Scientist: This site on RsfS, a bacterial ribosomal silencing factor, mixes aromatic and aliphatic side chains with charged and polar ones. How can a nanobody cover the greasy parts without leaving polar groups stripped of water and unpaired?

The target is: MQDTRDILKLVAETLQEKKGSDIMILEVKDLTLITDYFVIATGNSRIQVQALARHVEEKLEEQGIRPFRVEGLQEAQWVLMDYGTVVVHIFLPEQRQYYNLERLWGDARVITDLIDPV

The starting nanobody, numbered sequentially rather than by an antibody scheme, is: QVQLVETGGGLVQPGGSLKLSCAASGSISSFYLLGWYRQAPGKQRELVATMFLGGYIYSEDSVKGRFTISRDNAKNTVYLQMNSLKPEDTAVYYCNAVRLSYGADDYWGQGTQVTVSS

Colleague: All structures and binding effects here are computed, not measured, and may be mistaken. Each design is compared with the reference, the best so far. That is initially the starting nanobody, which has no reliably modelled pose.

Scientist: If it acquires Y102→R in CDR3, which way does binding move?

Colleague: Sharply upward, the predictions say. A defined pose appears, with R102 lying against target Q74 and hydrogen-bonding to it, while its backbone pairs with that of target E75. A long, flexible hydrogen-bond donor plausibly suits this polar loop. This becomes the reference.

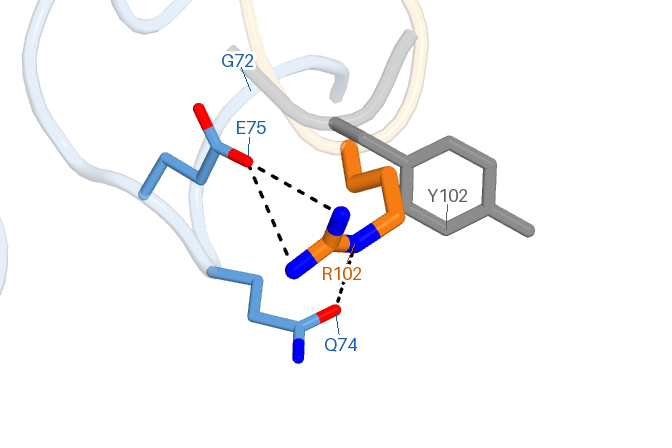
Y102→R near target G72, Q74 and E75, with the old side chain gray, the new one orange and target residues blue. Here and below, any dashes link polar atoms that lie close in one sampled model; the text goes by what most predictions agree on, which may be fewer bonds.

Scientist: How would you rate Y56→D in CDR2?

Colleague: Very harmful to predicted binding. Y56 rests against target L31 and W105 and hydrogen-bonds to the backbone of target L104. With aspartate, no dependable pose remains. It probably offers too little reach and nonpolar surface, and its charge may disfavor the nearby target D107.

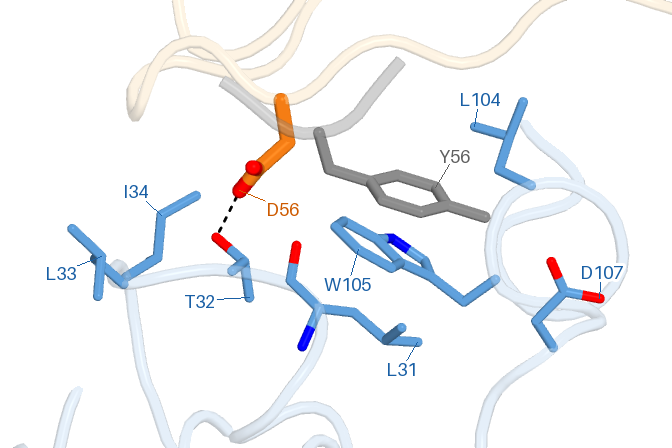
Y56→D with target residues including L31, L104, W105 and D107.

Scientist: Is binding enhanced by Y56→L with G103→L in CDR3?

Colleague: No, it is predicted to be greatly diminished, and the pose becomes uncertain. Leucine cannot make the hydrogen bond of Y56. Binder G103 only grazes target G72 and E75, but a side chain there might crowd the loop or restrict its backbone. Either mutation could be responsible.

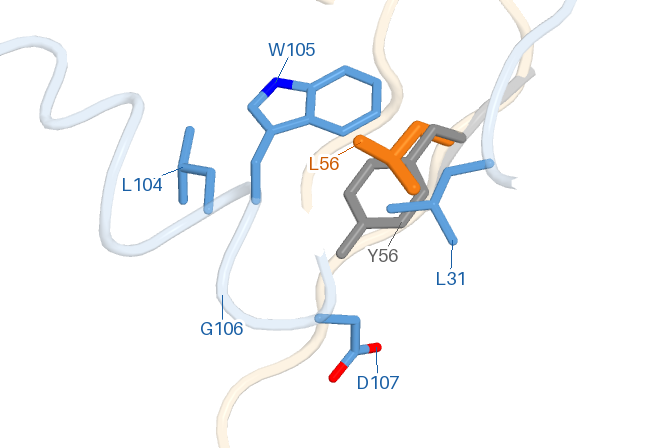
Y56→L laid onto the reference pose, near target L31, L104 and W105.

Scientist: Is the target bound less tightly after Y56→F and, in CDR3, L100→I?

Colleague: Yes, less tightly in the model. F56 still meets target L31 and W105 but, lacking the hydroxyl, loses the backbone hydrogen bond. I100 keeps leucine's contacts with target W78 and L80 and adds E71. The missing bond is a reasonable suspect, though the mutations are not separated.

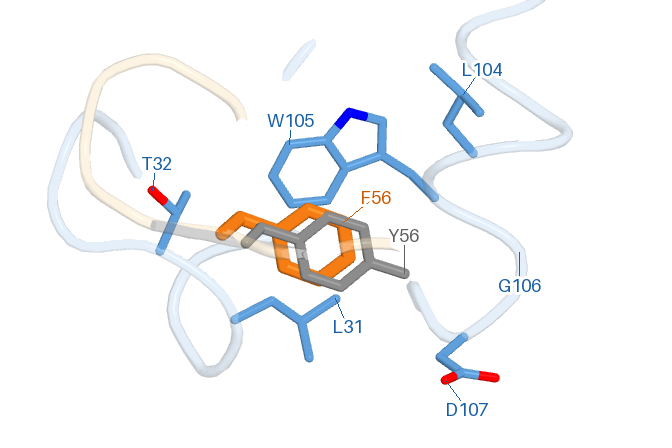
Y56→F near target L31, L104 and W105.

Scientist: Suppose the reference takes L33→R in CDR1 and G103→K. Where does binding go?

Colleague: Downward, by prediction. Binder L33 leans on target Y99, whereas arginine hydrogen-bonds to that residue's backbone and touches target L104. K103 lies against target E75 without a salt bridge, and binder T50 loses target L104. The new contacts may not repay the cost of pulling charged groups from water.

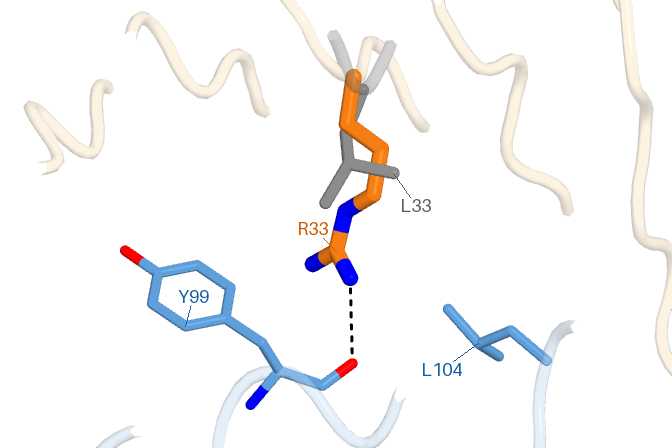
L33→R beside target Y99 and L104.

Scientist: How do you judge Y58→L in CDR2 with L100→F?

Colleague: Strongly harmful, as modelled, with no trustworthy pose. Y58 hydrogen-bonds to target R103 and covers target L104, and leucine cannot supply that bond. Phenylalanine may also be too bulky where L100 meets target W78 and L80. The blame cannot be divided.

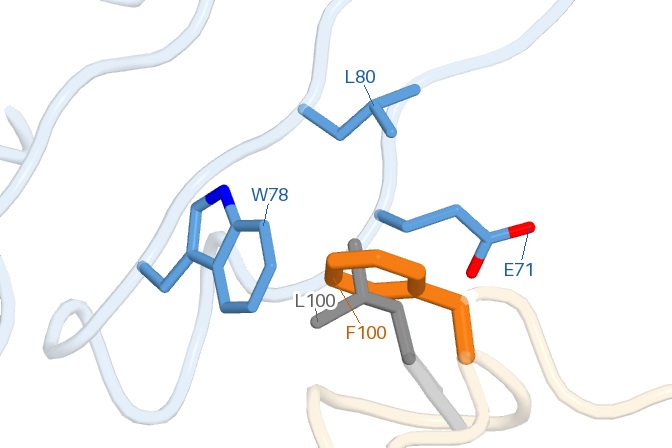
L100→F near target E71, W78 and L80.

Scientist: Does Y32→D in CDR1, together with Y56→F, improve binding?

Colleague: No, predicted binding falls steeply and the nanobody cannot be placed with confidence. Y32 lies across target W78, L80 and H89, hydrogen-bonding to the histidine. Aspartate would put a charge against that largely nonpolar surface. Y56→F keeps a pose when paired with L100→I, which casts suspicion on D32 without isolating it.

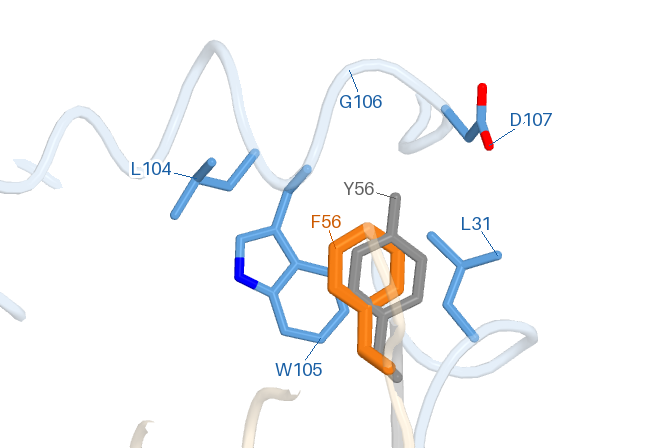
Y56→F laid onto the reference pose, near target L31, L104 and W105.

Scientist: Does Y58→R alone loosen binding?

Colleague: Yes, it is expected to, and the nanobody docks differently. Instead of tyrosine's contacts with target R103 and L104, R58 touches target I34, hydrogen-bonds to the backbones of target I34 and G84, and forms a salt bridge with target D82. Repulsion from target R103 might disfavor the old pose. Attractive contacts in another pose need not add up to a gain.

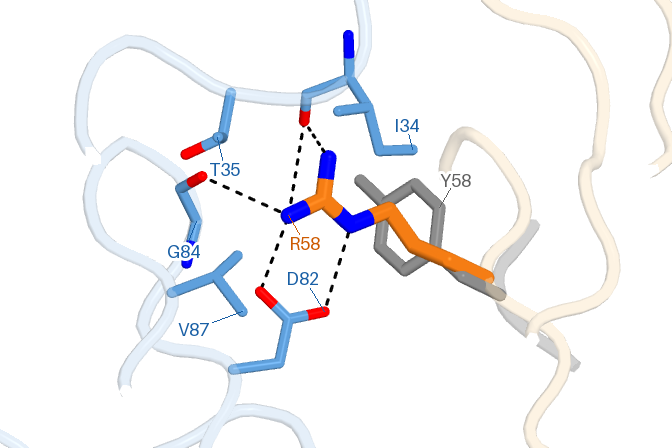
Y58→R with the old binder laid onto the new pose, near target I34, D82 and G84.

Scientist: With Y56→R and, in CDR3, A104→I, which direction does binding take?

Colleague: Strongly upward in the predictions. R56 keeps the hydrogen bond to the backbone of target L104, lies against target L104 and W105, and adds a salt bridge with target D107. Binder I104 extends alanine's contact with target Y99 to Q77 and W78. Elsewhere, binder Y32 trades packing on target W78 and H89 for a hydrogen bond to R69, and binder F52 reaches target F38. Both mutations may contribute, and both enter the new reference.

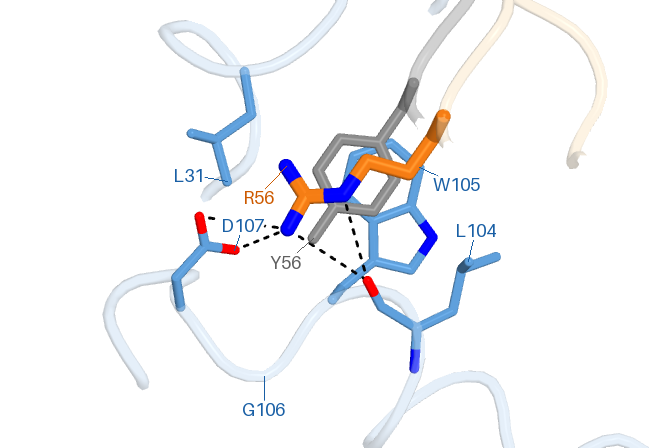
Y56→R near target L104, W105 and D107.

Scientist: What is your rating of R56→F?

Colleague: Very harmful, according to the model. Phenylalanine still contacts target L104 and W105, but the backbone hydrogen bond and the salt bridge with target D107 disappear. Binder L33 also loses target W78, and R102 loses its backbone pairing with target Q74. This lone mutation shows that arginine matters here, probably through its polar tip.

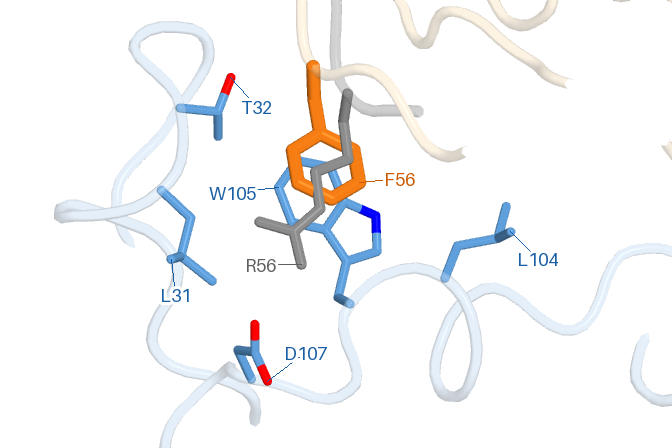
R56→F near target L104, W105 and D107.

Scientist: Is binding strengthened by F52→W in CDR2 with L100→T?

Colleague: No, it is computed to be much weaker, and the pose shifts. F52 touches target I34, F38, L101, L104 and W105, but the larger tryptophan loses I34 and F38. T100 hydrogen-bonds to target R69 and keeps L80 while giving up E71 and W78. Binder S101 also loses its backbone pairing with target G72. Poorer nonpolar fit at either position could explain the drop.

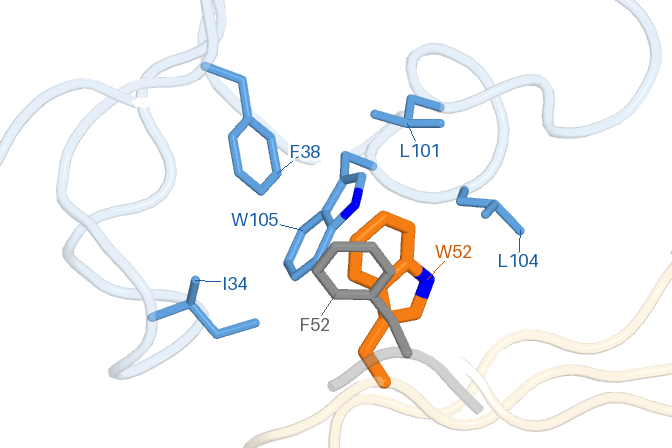
F52→W among target I34, F38, L101, L104 and W105.

Scientist: Is the target held less firmly after R56→W and, in CDR3, S101→E?

Colleague: Yes, far less firmly by prediction, again with a shifted pose. W56 touches target L31 and L104 but makes neither arginine's hydrogen bond nor its salt bridge. E101 loses serine's backbone pairing with target G72 and merely brushes target E71, a like charge. Both changes plausibly hurt.

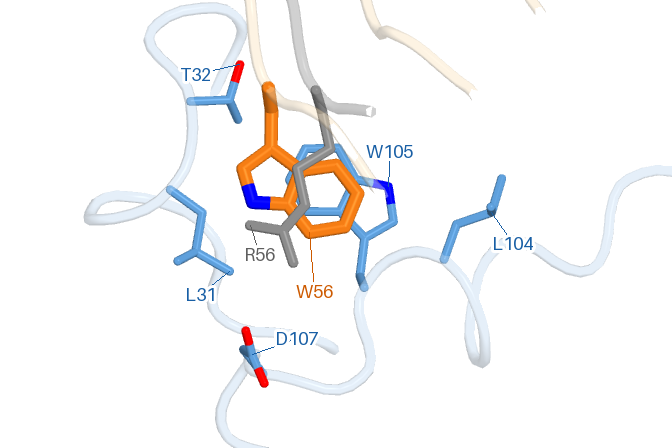
R56→W near target L31, L104, W105 and D107.

Scientist: If the reference acquires R56→F with I104→V, how does binding move?

Colleague: Steeply downward, most likely, going by the model. F56 touches target L31, L104 and W105 but again lacks arginine's polar links. The shorter V104 keeps target W78 and Y99 and loses Q77. Since R56→F alone is predicted to be very costly, this says little about valine.

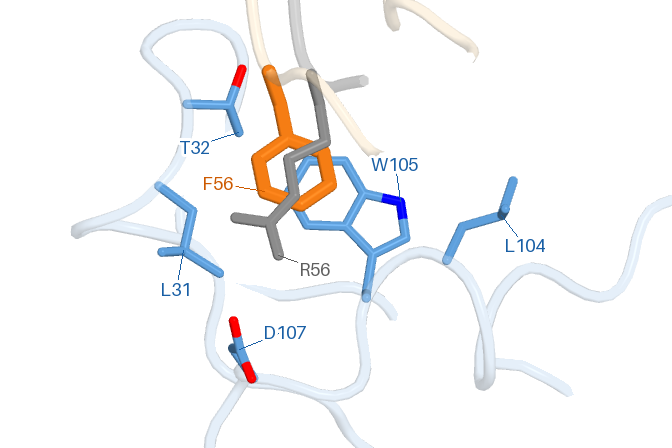
R56→F near target L31, L104, W105 and D107.

Scientist: How does Y58→S with G103→L rate?

Colleague: Very harmful in the predictions, leaving no reliable pose. Serine is probably too small to replace Y58 against target R103 and L104. Leucine again replaces a glycine that just skims target G72 and E75, so the cause stays ambiguous.

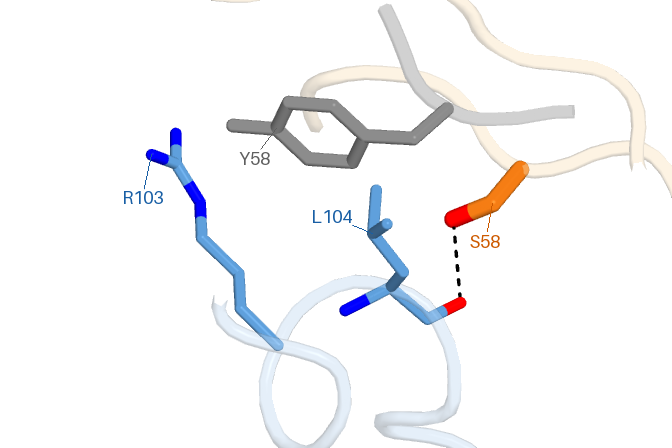
Y58→S near target R103 and L104.

Scientist: Is binding enhanced by F52→P and L53→F, both in CDR2?

Colleague: Yes, it is predicted to be enhanced. P52 retains only target L104 and W105 from phenylalanine's contacts. But where L53 hardly reaches target I34, F53 nestles among target F38, W78, L80, H89, L101 and W105. Binder Y58 regains its hydrogen bond to target R103, though R56 loses some packing. The ring seems better placed at 53, and proline may make room or shape the loop, but neither is tested alone. The pair joins the reference.

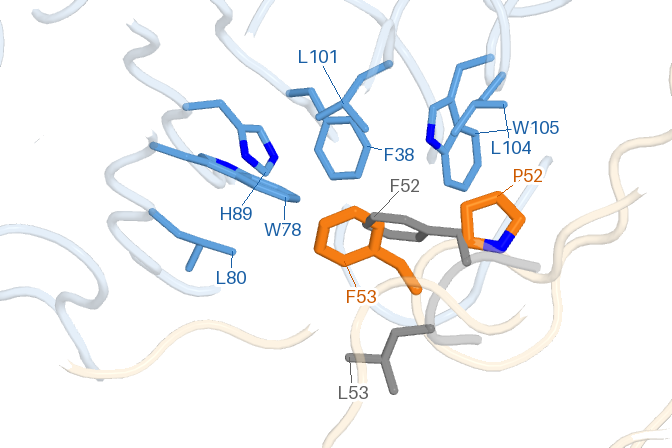
L53→F and F52→P among target F38, W78, L80, H89, L101, L104 and W105.

Scientist: Does binding weaken after L33→A with G103→L?

Colleague: Yes, greatly, the model suggests, and no convincing pose survives. Alanine would give up much of the surface that binder L33 presents to target W78 and Y99. Every design with G103→L loses its pose, but each carries another mutation, so the case against it is circumstantial.

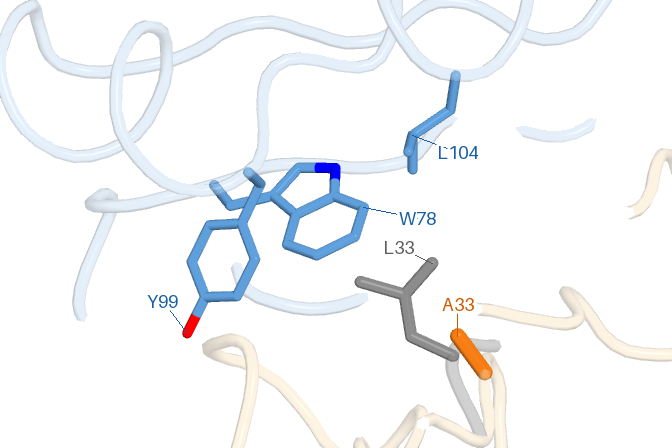
L33→A laid onto the reference pose, near target W78, Y99 and L104.

Scientist: Which design is best overall?

Colleague: The one carrying Y102→R, Y56→R, A104→I, F52→P and L53→F. It has a confidently modelled interface and is predicted to bind far better than the start.

Its sequence is: QVQLVETGGGLVQPGGSLKLSCAASGSISSFYLLGWYRQAPGKQRELVATMPFGGRIYSEDSVKGRFTISRDNAKNTVYLQMNSLKPEDTAVYYCNAVRLSRGIDDYWGQGTQVTVSS

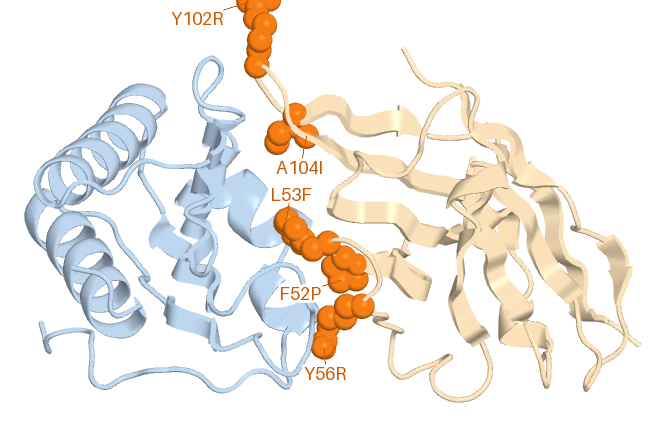
The final complex, with the target pale blue, the binder pale orange and side chains that differ from the start as orange spheres.

Scientist: So what does this target want from a binder?

Colleague: The predictions favor a nonpolar center with well-matched polar groups around it. On the binder, that means an aromatic ring at 53 for the patch around target F38, W78 and W105, with compact P52 alongside. Aliphatic L33 and I104 cover target W78 and Y99, and L100 covers target W78 and L80.

Around these, the predictions favor arginine at binder 56 for target D107 and the L104 backbone, and arginine at 102 for target Q74, with the backbones of binder 101 and 102 pairing along that target loop. Binder Y32 offers a ring and hydroxyl to target R69, E71 and L80. Binder Y58 does the same for target R103 and L104, and framework E60 forms a salt bridge with that arginine.

The clearest things to avoid are aspartate or phenylalanine at binder 56 and arginine at 58. With less certainty, because the mutations come in pairs, the predictions also disfavor acids at 32 or 101, replacing L33 or L100, shrinking Y58, tryptophan at 52, and a large side chain in place of G103.